The target is the bacterial small ribosomal subunit protein bS16.

Target sequence: MVVIRLQRRGTKKTPHHRIVATDRSRSQGGRVLETLGHYDPSYNPPHFALDTSRVAHWVSEGAQISDAVEKLTKRFQHVPVASTKK

Starting antibody Fv, with heavy (HC) and light (LC) chains each numbered sequentially: VH: QVQLQESGGGLVNLGGSMTLSCVASGFDFRKSQMSWVRQTPEKTLELVAAIAGYGILPYYPDTLKGRVTISRDNAKKTLYLQMSSLNFEDTALYYCARMPLRKHYIGYWGQGTTVTVSS VL: DIELTQSPPSLPVSLGDQVSISCRSSQSLLDSKGNTYLHWYLQKPGQSPKLVIYKVSNRASGVPDRFSGSGSGTDFTLKISRVAAEDLGLYFCSQEDPGKSTFGSGTKLEIK

Predicted starting complex, target first:
Amino acid sequence: MVVIRLQRRGTKKTPHHRIVATDRSRSQGGRVLETLGHYDPSYNPPHFALDTSRVAHWVSEGAQISDAVEKLTKRFQHVPVASTKK
Amino acid sequence: QVQLQESGGGLVNLGGSMTLSCVASGFDFRKSQMSWVRQTPEKTLELVAAIAGYGILPYYPDTLKGRVTISRDNAKKTLYLQMSSLNFEDTALYYCARMPLRKHYIGYWGQGTTVTVSS
Amino acid sequence: DIELTQSPPSLPVSLGDQVSISCRSSQSLLDSKGNTYLHWYLQKPGQSPKLVIYKVSNRASGVPDRFSGSGSGTDFTLKISRVAAEDLGLYFCSQEDPGKSTFGSGTKLEIK
């Protein structure tokens, strides 16, 4: 089962997160299927970027979204995000 | 069985506002992509708004941005469309539509609710 | 934005005829994964649209084998080999790009 979640990449002083699609049938910290964006709360305002077409794709395939990603996406819906469309 | 029941249409004055509702049953509403599609009197189909599962990633055509809002209440299994600054071109039959998971097509349409904009 | 243009807008027929309806896209519908989400719907009078063909050439459940779809890139065709009375109505092609749908201009299949 695919889950869209935050993946911690920074330190306590400089937290940085990737937003990733992962295969939950593996153990926690399992294989990342796709990187979908990032969230860096160390900035004011925080940096947030999300590939919305790829998130929509995974959700349309039945992926679950963690509560953290759902809240962040709704919080930043009115902020321009980078597209990685191919 | 999948059921989609629209309501909230009717006669509305030019420049007015209205809210349409769609009550859903028979599928995993929380995960499903939902949309509003309208059919004009000329029988043209147009996407009005779409929203991904979980209530994220609302989408609006550029011509409608700023006066249309799609939202959903997953606990009530209800999809909403709020429209403002209505003009004559908004007169149409409004369908609630569901895209089944993994199918990438609209698999289910409601019966529609008619909005008529008059002066 | 993607535009879909159907032709003809009206197609008068006799029962038993073979007919073709064209759908042309303003840009290629082949995505990076090799998928093409081009679909065909039939709307009978007083009814909501119903899926006939999905992903270019796949018949929806319950659709007779006299219906076939073909095409690639920007040009797509729906063919009905022997038109029956239950095939009459308004045909739409559509495409899906994640999060949004586009519909063709429509083709009315009707008796001469």
């Amino acid at each position: 089962m695919v889950v869209i979640r935050l993946q911690r990449r920074g330190t306590k002083k400089t937290p940085h997160h990737r937003i990733v699609a992962t295969d939950r049938s593996r153990s926690q910290g399992g294989r990342v299927l796709e990187t979908l964006g990032h969230y860096d709360p160390s900035y004011n305002p925080p940096h947030f970027a999300l590939d919305t077409s790829r998130v929509a794709h995974w959700v349309s395939e039945g992926a679950q979204i963690s509560d953290a990603v759902e809240k962040l996406t709704k919080r930043f819906q009115h902020v321009p995000v980078a597209s990685t469309k191919k | 069985q999948v059921q989609l029941q629209e309501s909230g249409g009717g006669l509305v004055n030019l420049g007015g506002s209205m809210t349409l509702s769609c009550v859903a049953s028979g599928f995993d509403f929380r995960k499903s992509q939902m949309s509003w599609v309208r059919q004009t009197p000329e029988k043209t189909l147009e996407l009005v708004a779409a929203i991904a599962g979980y209530g994220i990633l609302p989408y609006y055509p550029d011509t409608l941005k700023g006066r249309v809002t799609i939202s959903r209440d997953n606990a009530k299994k209800t999809l909403y469309l709020q429209m403002s600054s209505l003009n004559f071109e908004d007169t149409a039959l409004y369908y609630c539509a569901r895209m089944p998971l993994r199918k990438h097509y609209i698999g289910y349409w409601g019966q529609g609710t008619t909005v008529t904009v008059s002066s | 934005d993607i535009e879909l243009t159907q032709s003809p807008p009206s197609l008068p027929v006799s029962l038993g005829d073979q007919v073709s309806i064209s759908c042309r896209s303003s840009q290629s519908l082949l995505d990076s994964k090799g998928n093409t989400y081009l679909h065909w719907y039939l709307q009978k009078p007083g009814q909501s649209p119903k899926l006939v063909i999905y992903k270019v050439s796949n018949r929806a459940s319950g659709v007779p084998d006299r219906f076939s779809g073909s095409g690639s890139g920007t040009d797509f065709t729906l063919k009905i080999s022997r038109v029956a009375a239950e095939d009459l109505g308004l045909y739409f092609c559509s495409q899906e790009d994640p999060g949004k749908s586009t519909f063709g201009s429509g083709t009315k299949l009707e008796i001469k």

None of these binders has been made or assayed, and all structures and binding effects are computed.

The first design, HC Pro58Gln in CDR-H2, ranks higher than the starting antibody and becomes the template. Pro58 rests against target Gln77, whereas the glutamine has no lasting partner. Elsewhere, HC Tyr54 trades hydrogen bonds with target Ala63 and Lys74 for one to the Ile65 backbone, and HC Ile56 leaves Lys74. HC Lys31 gains a hydrogen bond to the target Gly62 backbone and packs against Gln64. Removing the rigid proline may let the binder settle differently against the target's Gly62–Ile65 loop.

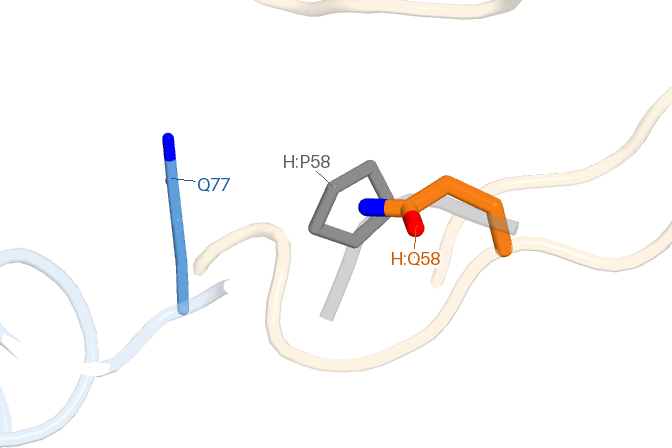
HC Pro58Gln beside target Gln77, with the old side chain in gray, the new one in orange and target residues in blue. Only one of the repeated predictions is pictured each time, with dashes for its possible hydrogen bonds; only those that persist from model to model count as bonds in the text.

HC Leu57Arg is predicted to be neutral, and the template is unchanged. Leu57, in CDR-H2, lies against Thr52 in a target helix. Arginine preserves that contact, adds a hydrogen bond to Thr52 and extends to Ser53. These small polar residues seem to accommodate a long, charged neighbor, although the new bond brings no net advantage.

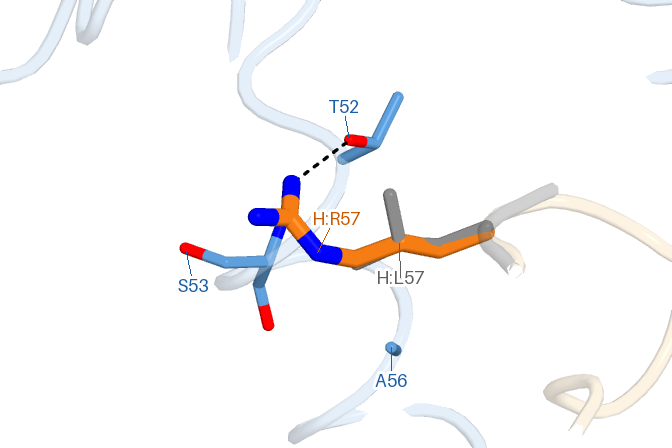
HC Leu57Arg with target Thr52, Ser53 and Ala56.

HC Tyr54Phe is predicted to destabilize the complex strongly and is dropped. In CDR-H2, Tyr54 packs against target Val59, Ile65 and Glu70 and hydrogen-bonds to the Ile65 backbone. Phenylalanine keeps the hydrophobic contacts with Val59 and Ile65 but loses both the bond and Glu70, and a new contact between HC Leu57 and target Ala56 does not compensate. Since the two side chains differ only by a hydroxyl, that group probably anchors the ring to the target loop.

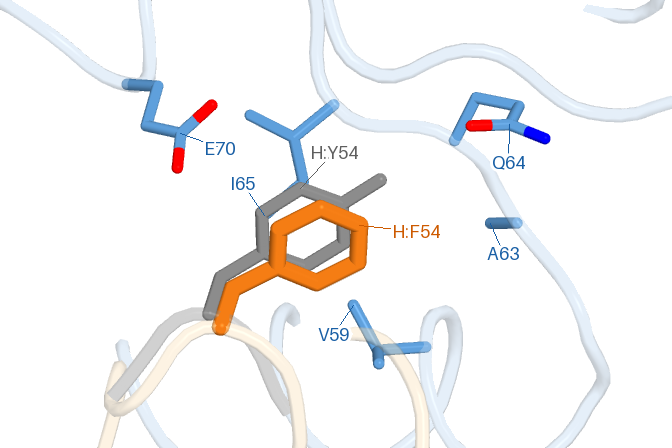
HC Tyr54Phe among target Val59, Ala63, Gln64, Ile65 and Glu70.

The CDR-H1 exchange HC Arg30Lys/Lys31Arg comes out ahead in the prediction and is carried forward as the template. Arg30 forms salt bridges with target Asp67 and Glu70, of which Lys30 retains only the latter. Arg31, like the lysine before it, hydrogen-bonds to the target Gly62 backbone and lies along Gln64. Both positions stay positively charged. The contacts do not explain the gain, and neither change can be credited alone.

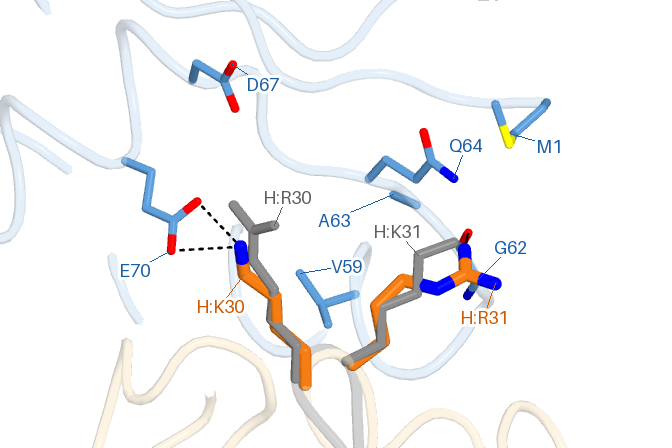
HC Arg30Lys/Lys31Arg with nearby target residues, including Gly62, Gln64, Asp67 and Glu70.

HC Arg31Lys/Leu57Phe is computed to be unfavorable, so the template stands. Here Lys31 gives up the arginine's hold on target Gly62 and Gln64 and only grazes Val59. Phe57 covers the same target residues as leucine (Thr52, Ser53 and Ala56), and HC Ala52 comes to rest against Ala56. The loss could arise from the loosened CDR-H1 contact or from a rigid ring fitting the helix less well.

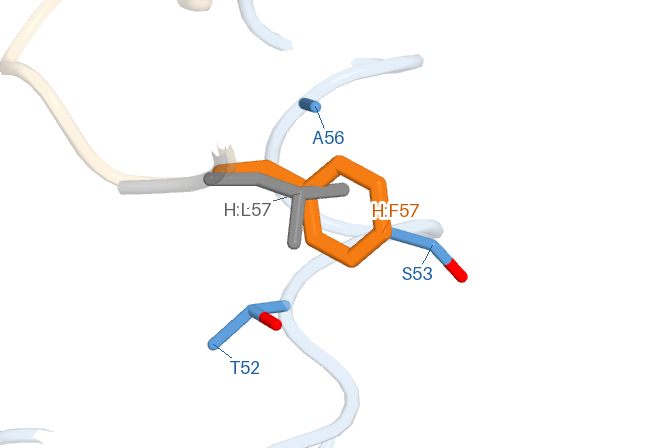
HC Leu57Phe against target Thr52, Ser53 and Ala56.

HC Gly53Asp/Ile56Thr ranks much lower than the template and is discarded. The variant cannot be placed reliably on the target, so its contacts are unknown. In the template's CDR-H2, Gly53 sits just within reach of target Val59, and Ile56 fills a largely nonpolar patch formed by Thr52, Val55, Ala56 and Thr73. Aspartate would add bulk and charge beside a hydrophobic residue, while threonine would offer the patch a smaller, more polar side chain. Either could be responsible.

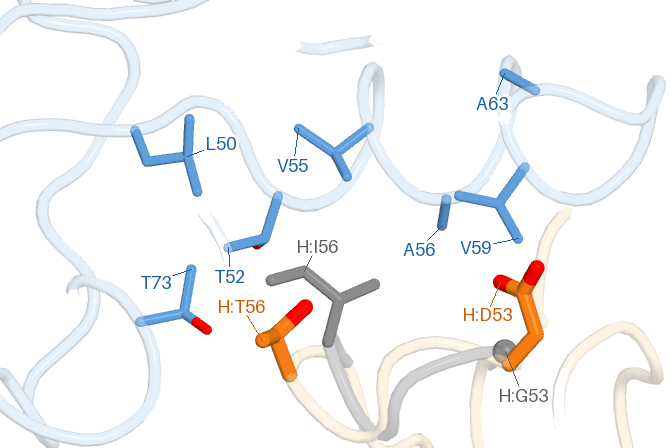
HC Gly53Asp/Ile56Thr laid onto the template's pose, with target residues including Thr52, Val55, Ala56, Val59 and Thr73.

The design HC Arg31Glu/His104Asn is predicted to be highly deleterious and is not retained. It too lacks a dependable binding pose. In the template, Arg31 engages the target Gly62 backbone and Gln64, and His104 in CDR-H3 hydrogen-bonds to Glu61. Glutamate cannot donate a hydrogen bond to a backbone carbonyl and brings negative charge toward a site with acidic residues, while asparagine may be too short to replace histidine. The two effects cannot be separated here.

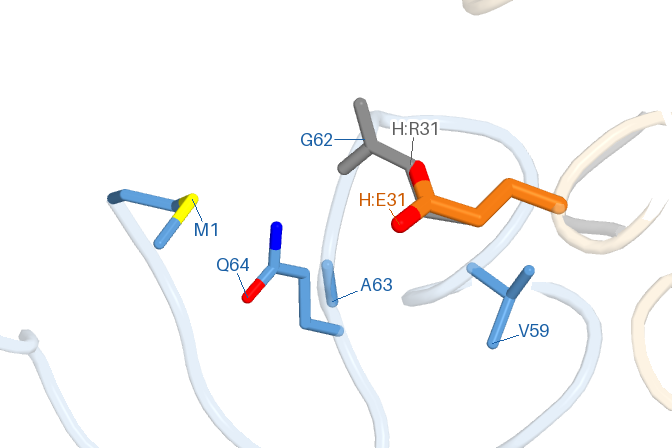
HC Arg31Glu laid onto the template's pose, near target Val59, Gly62, Ala63 and Gln64.

HC Arg31Leu ranks about level with the template, which keeps its arginine. Leucine forfeits the hydrogen bond to target Gly62 and the close packing on Gln64, making only glancing contact with Val59, Ala63 and Gln64. This suggests that neither the bond nor the positive charge at position 31 is essential, and that their loss alone is unlikely to explain the earlier paired designs.

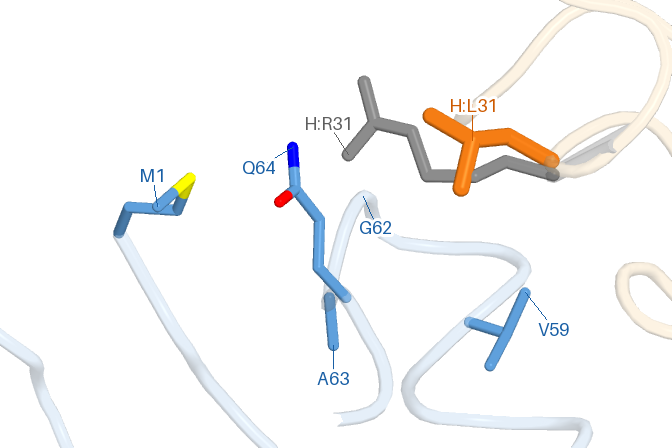
HC Arg31Leu beside target Val59, Gly62, Ala63 and Gln64.

HC His104Ala is predicted to destabilize the complex, and histidine stays. The imidazole hydrogen-bonds to target Glu61 at the end of a helix, whereas alanine makes no persistent contact with the target. With no other change present, the result points to a useful role for a polar side chain that can reach this carboxylate.

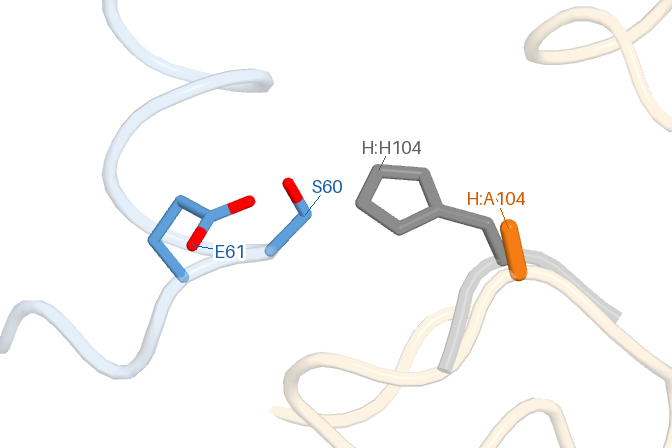
HC His104Ala opposite target Ser60 and Glu61.

HC Arg31Thr/Tyr54Trp comes out far behind in the prediction and is set aside. Thr31 loses the bond to target Gly62 and only brushes Val59 and Gln64. Trp54 packs against Val59, Gln64, Ile65 and Glu70 as tyrosine does, but lacks the hydrogen bond to the Ile65 backbone. HC Leu101 also gains contact with target Gly62. Because position 31 tolerates leucine and phenylalanine at 54 loses the same bond, tryptophan is the likelier cause, though threonine is not tested alone.

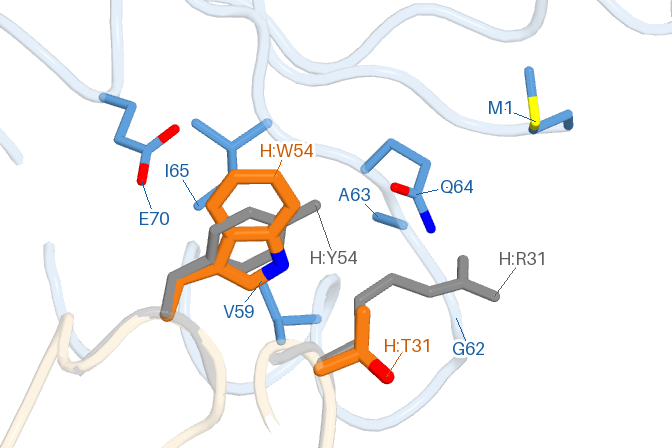
HC Arg31Thr/Tyr54Trp with target residues including Val59, Gly62, Gln64, Ile65 and Glu70.

In CDR-H3, HC Leu101Tyr ranks lower and leaves the template as it is. Leucine lies against target Ser60, while tyrosine shifts its contact to Gly62 and forms no hydrogen bond with the target. The large ring may fit poorly where the target helix turns into the loop.

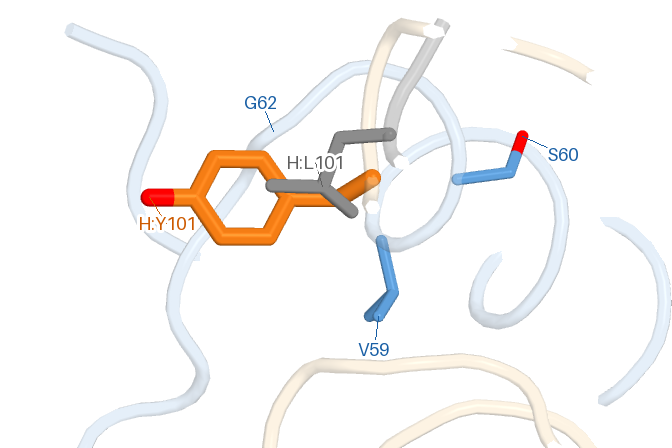
HC Leu101Tyr near target Val59, Ser60 and Gly62.

HC Gly53Arg is computed to be strongly unfavorable and is not adopted. Glycine makes only marginal contact with target Val59, yet replacing it leaves no trustworthy model of the complex. As the aspartate-containing design behaves similarly despite the opposite charge, position 53 probably lacks room for a sizable side chain, or needs glycine's backbone flexibility to present the neighboring HC Tyr54.

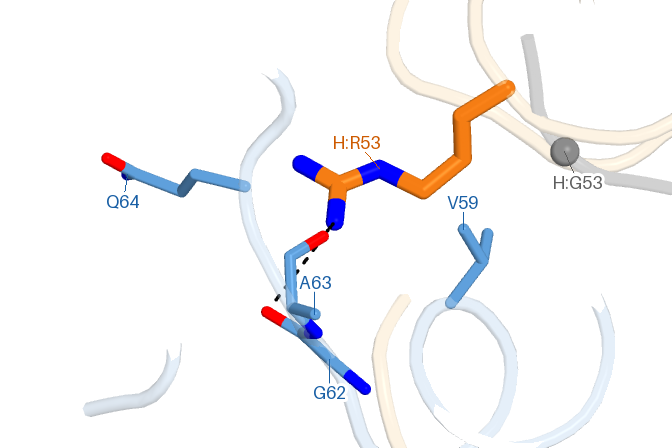
HC Gly53Arg beside target Val59, Gly62, Ala63 and Gln64.

The pair HC Lys30Gln/Arg102Tyr is predicted to be markedly deleterious, and both basic residues are kept. Gln30 replaces the salt bridge to target Glu70 with a faint contact. In CDR-H3, Tyr102 preserves the backbone-to-backbone hydrogen bond with target Ser60 and packs against Glu61 and Gly62, but loses arginine's bond to the Glu61 backbone. Each change removes a positive charge near a target glutamate, which plausibly accounts for the loss, although their shares are unknown.

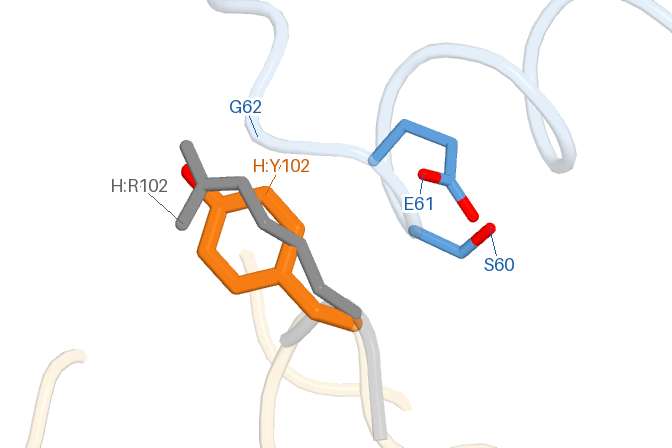
HC Arg102Tyr with target Ser60, Glu61 and Gly62.

HC Arg31Gln is predicted to be neutral and does not displace the template. Glutamine keeps a hydrogen bond to the target Gly62 backbone, adds one to the Ala63 backbone and packs against Gly62 in place of Gln64. HC Leu101 also reaches Gly62. An amide suits exposed backbone groups, but since leucine does about as well, these bonds appear to contribute little.

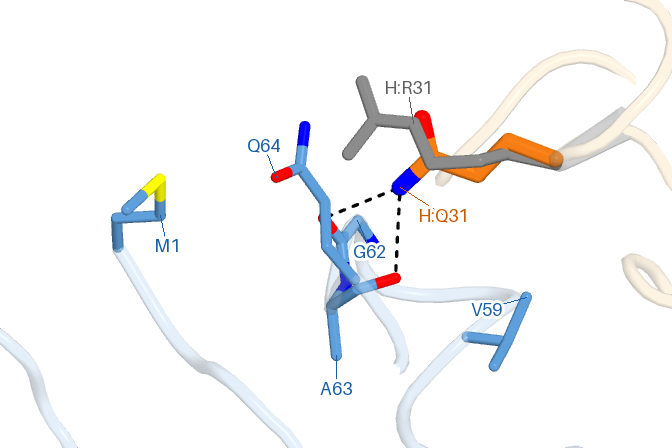
HC Arg31Gln beside target Val59, Gly62, Ala63 and Gln64.

HC Leu101Pro/LC Asp31Asn is predicted to stabilize the complex and becomes the template. Proline exchanges leucine's packing on target Ser60 for light contact with Val59, Ser60 and Gly62, and HC His104 now packs against Ser60. LC residue 31, in CDR-L1, has no stable target contact before or after. Proline may hold CDR-H3 in a suitable shape, and removing a negative charge may help near an acidic site, but neither change is isolated.

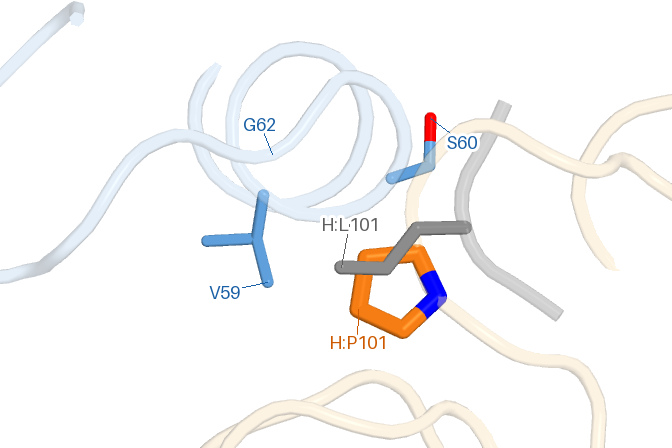
HC Leu101Pro near target Val59, Ser60 and Gly62.

HC Ile56Leu/Pro101Ser comes out behind in the prediction and is dropped. Leu56 still touches target Thr52 and Thr73 but loses Val55 and Ala56, although HC Ala52 picks up contact with Ala56. Ser101 turns proline's light contacts into hydrogen bonds with the backbone of target Val59 and Gly62. These evidently do not offset the cost, which may lie in poorer filling of the nonpolar patch, a more flexible CDR-H3, or both.

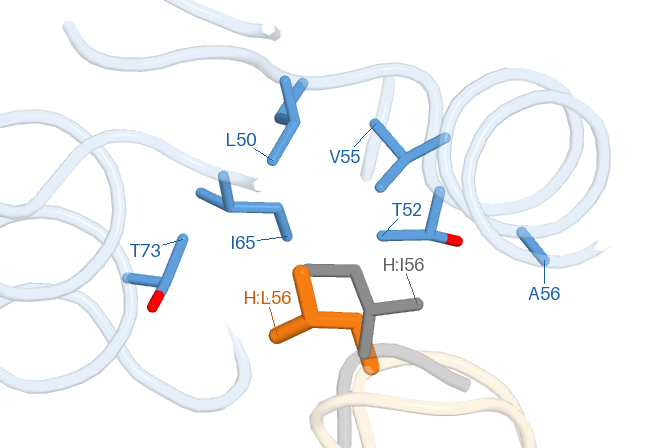
HC Ile56Leu among target Leu50, Thr52, Val55, Ala56, Ile65 and Thr73.

The best design overall carries HC Arg30Lys/Lys31Arg/Pro58Gln/Leu101Pro and LC Asp31Asn. It ranks far higher than the starting antibody, and its interface is predicted with confidence.

Final sequence: VH: QVQLQESGGGLVNLGGSMTLSCVASGFDFKRSQMSWVRQTPEKTLELVAAIAGYGILQYYPDTLKGRVTISRDNAKKTLYLQMSSLNFEDTALYYCARMPPRKHYIGYWGQGTTVTVSS VL: DIELTQSPPSLPVSLGDQVSISCRSSQSLLNSKGNTYLHWYLQKPGQSPKLVIYKVSNRASGVPDRFSGSGSGTDFTLKISRVAAEDLGLYFCSQEDPGKSTFGSGTKLEIK

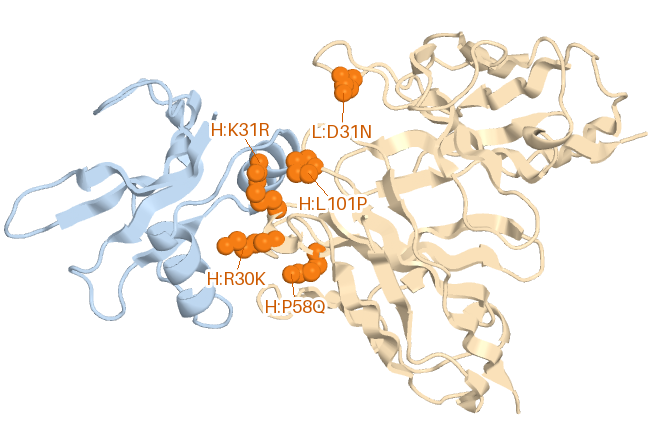
The whole final complex, with the target in pale blue, the binder in pale orange and side chains that differ from the start as orange spheres.

The predictions favor a heavy-chain interface spanning the target's Thr52–Glu61 helix, the following loop, and Glu70 and Thr73. At its center, HC 54 calls for tyrosine, with its ring against target Val59 and Ile65 and a hydrogen bond to the Ile65 backbone. Glycine is preferred at HC 53, and isoleucine at HC 56 covers the patch around target Val55 and Ala56, though alternatives at 56 appear only in pairs. Around this core, the favored arrangement has a positive side chain at HC 30 facing target Glu70, and HC Arg102 and His104 engaging Ser60 and Glu61. Glutamine is preferred to proline at HC 58, and proline at HC 101 is favored together with LC Asn31.

HC 31 accepts arginine, glutamine or leucine, and HC 57 accepts leucine or arginine, with no predicted reward for extra hydrogen bonds at either. The predictions argue against losing the HC Tyr54 hydroxyl, placing large or charged side chains at HC 53, putting tyrosine at HC 101, truncating HC His104, or removing both positive charges at HC 30 and 102.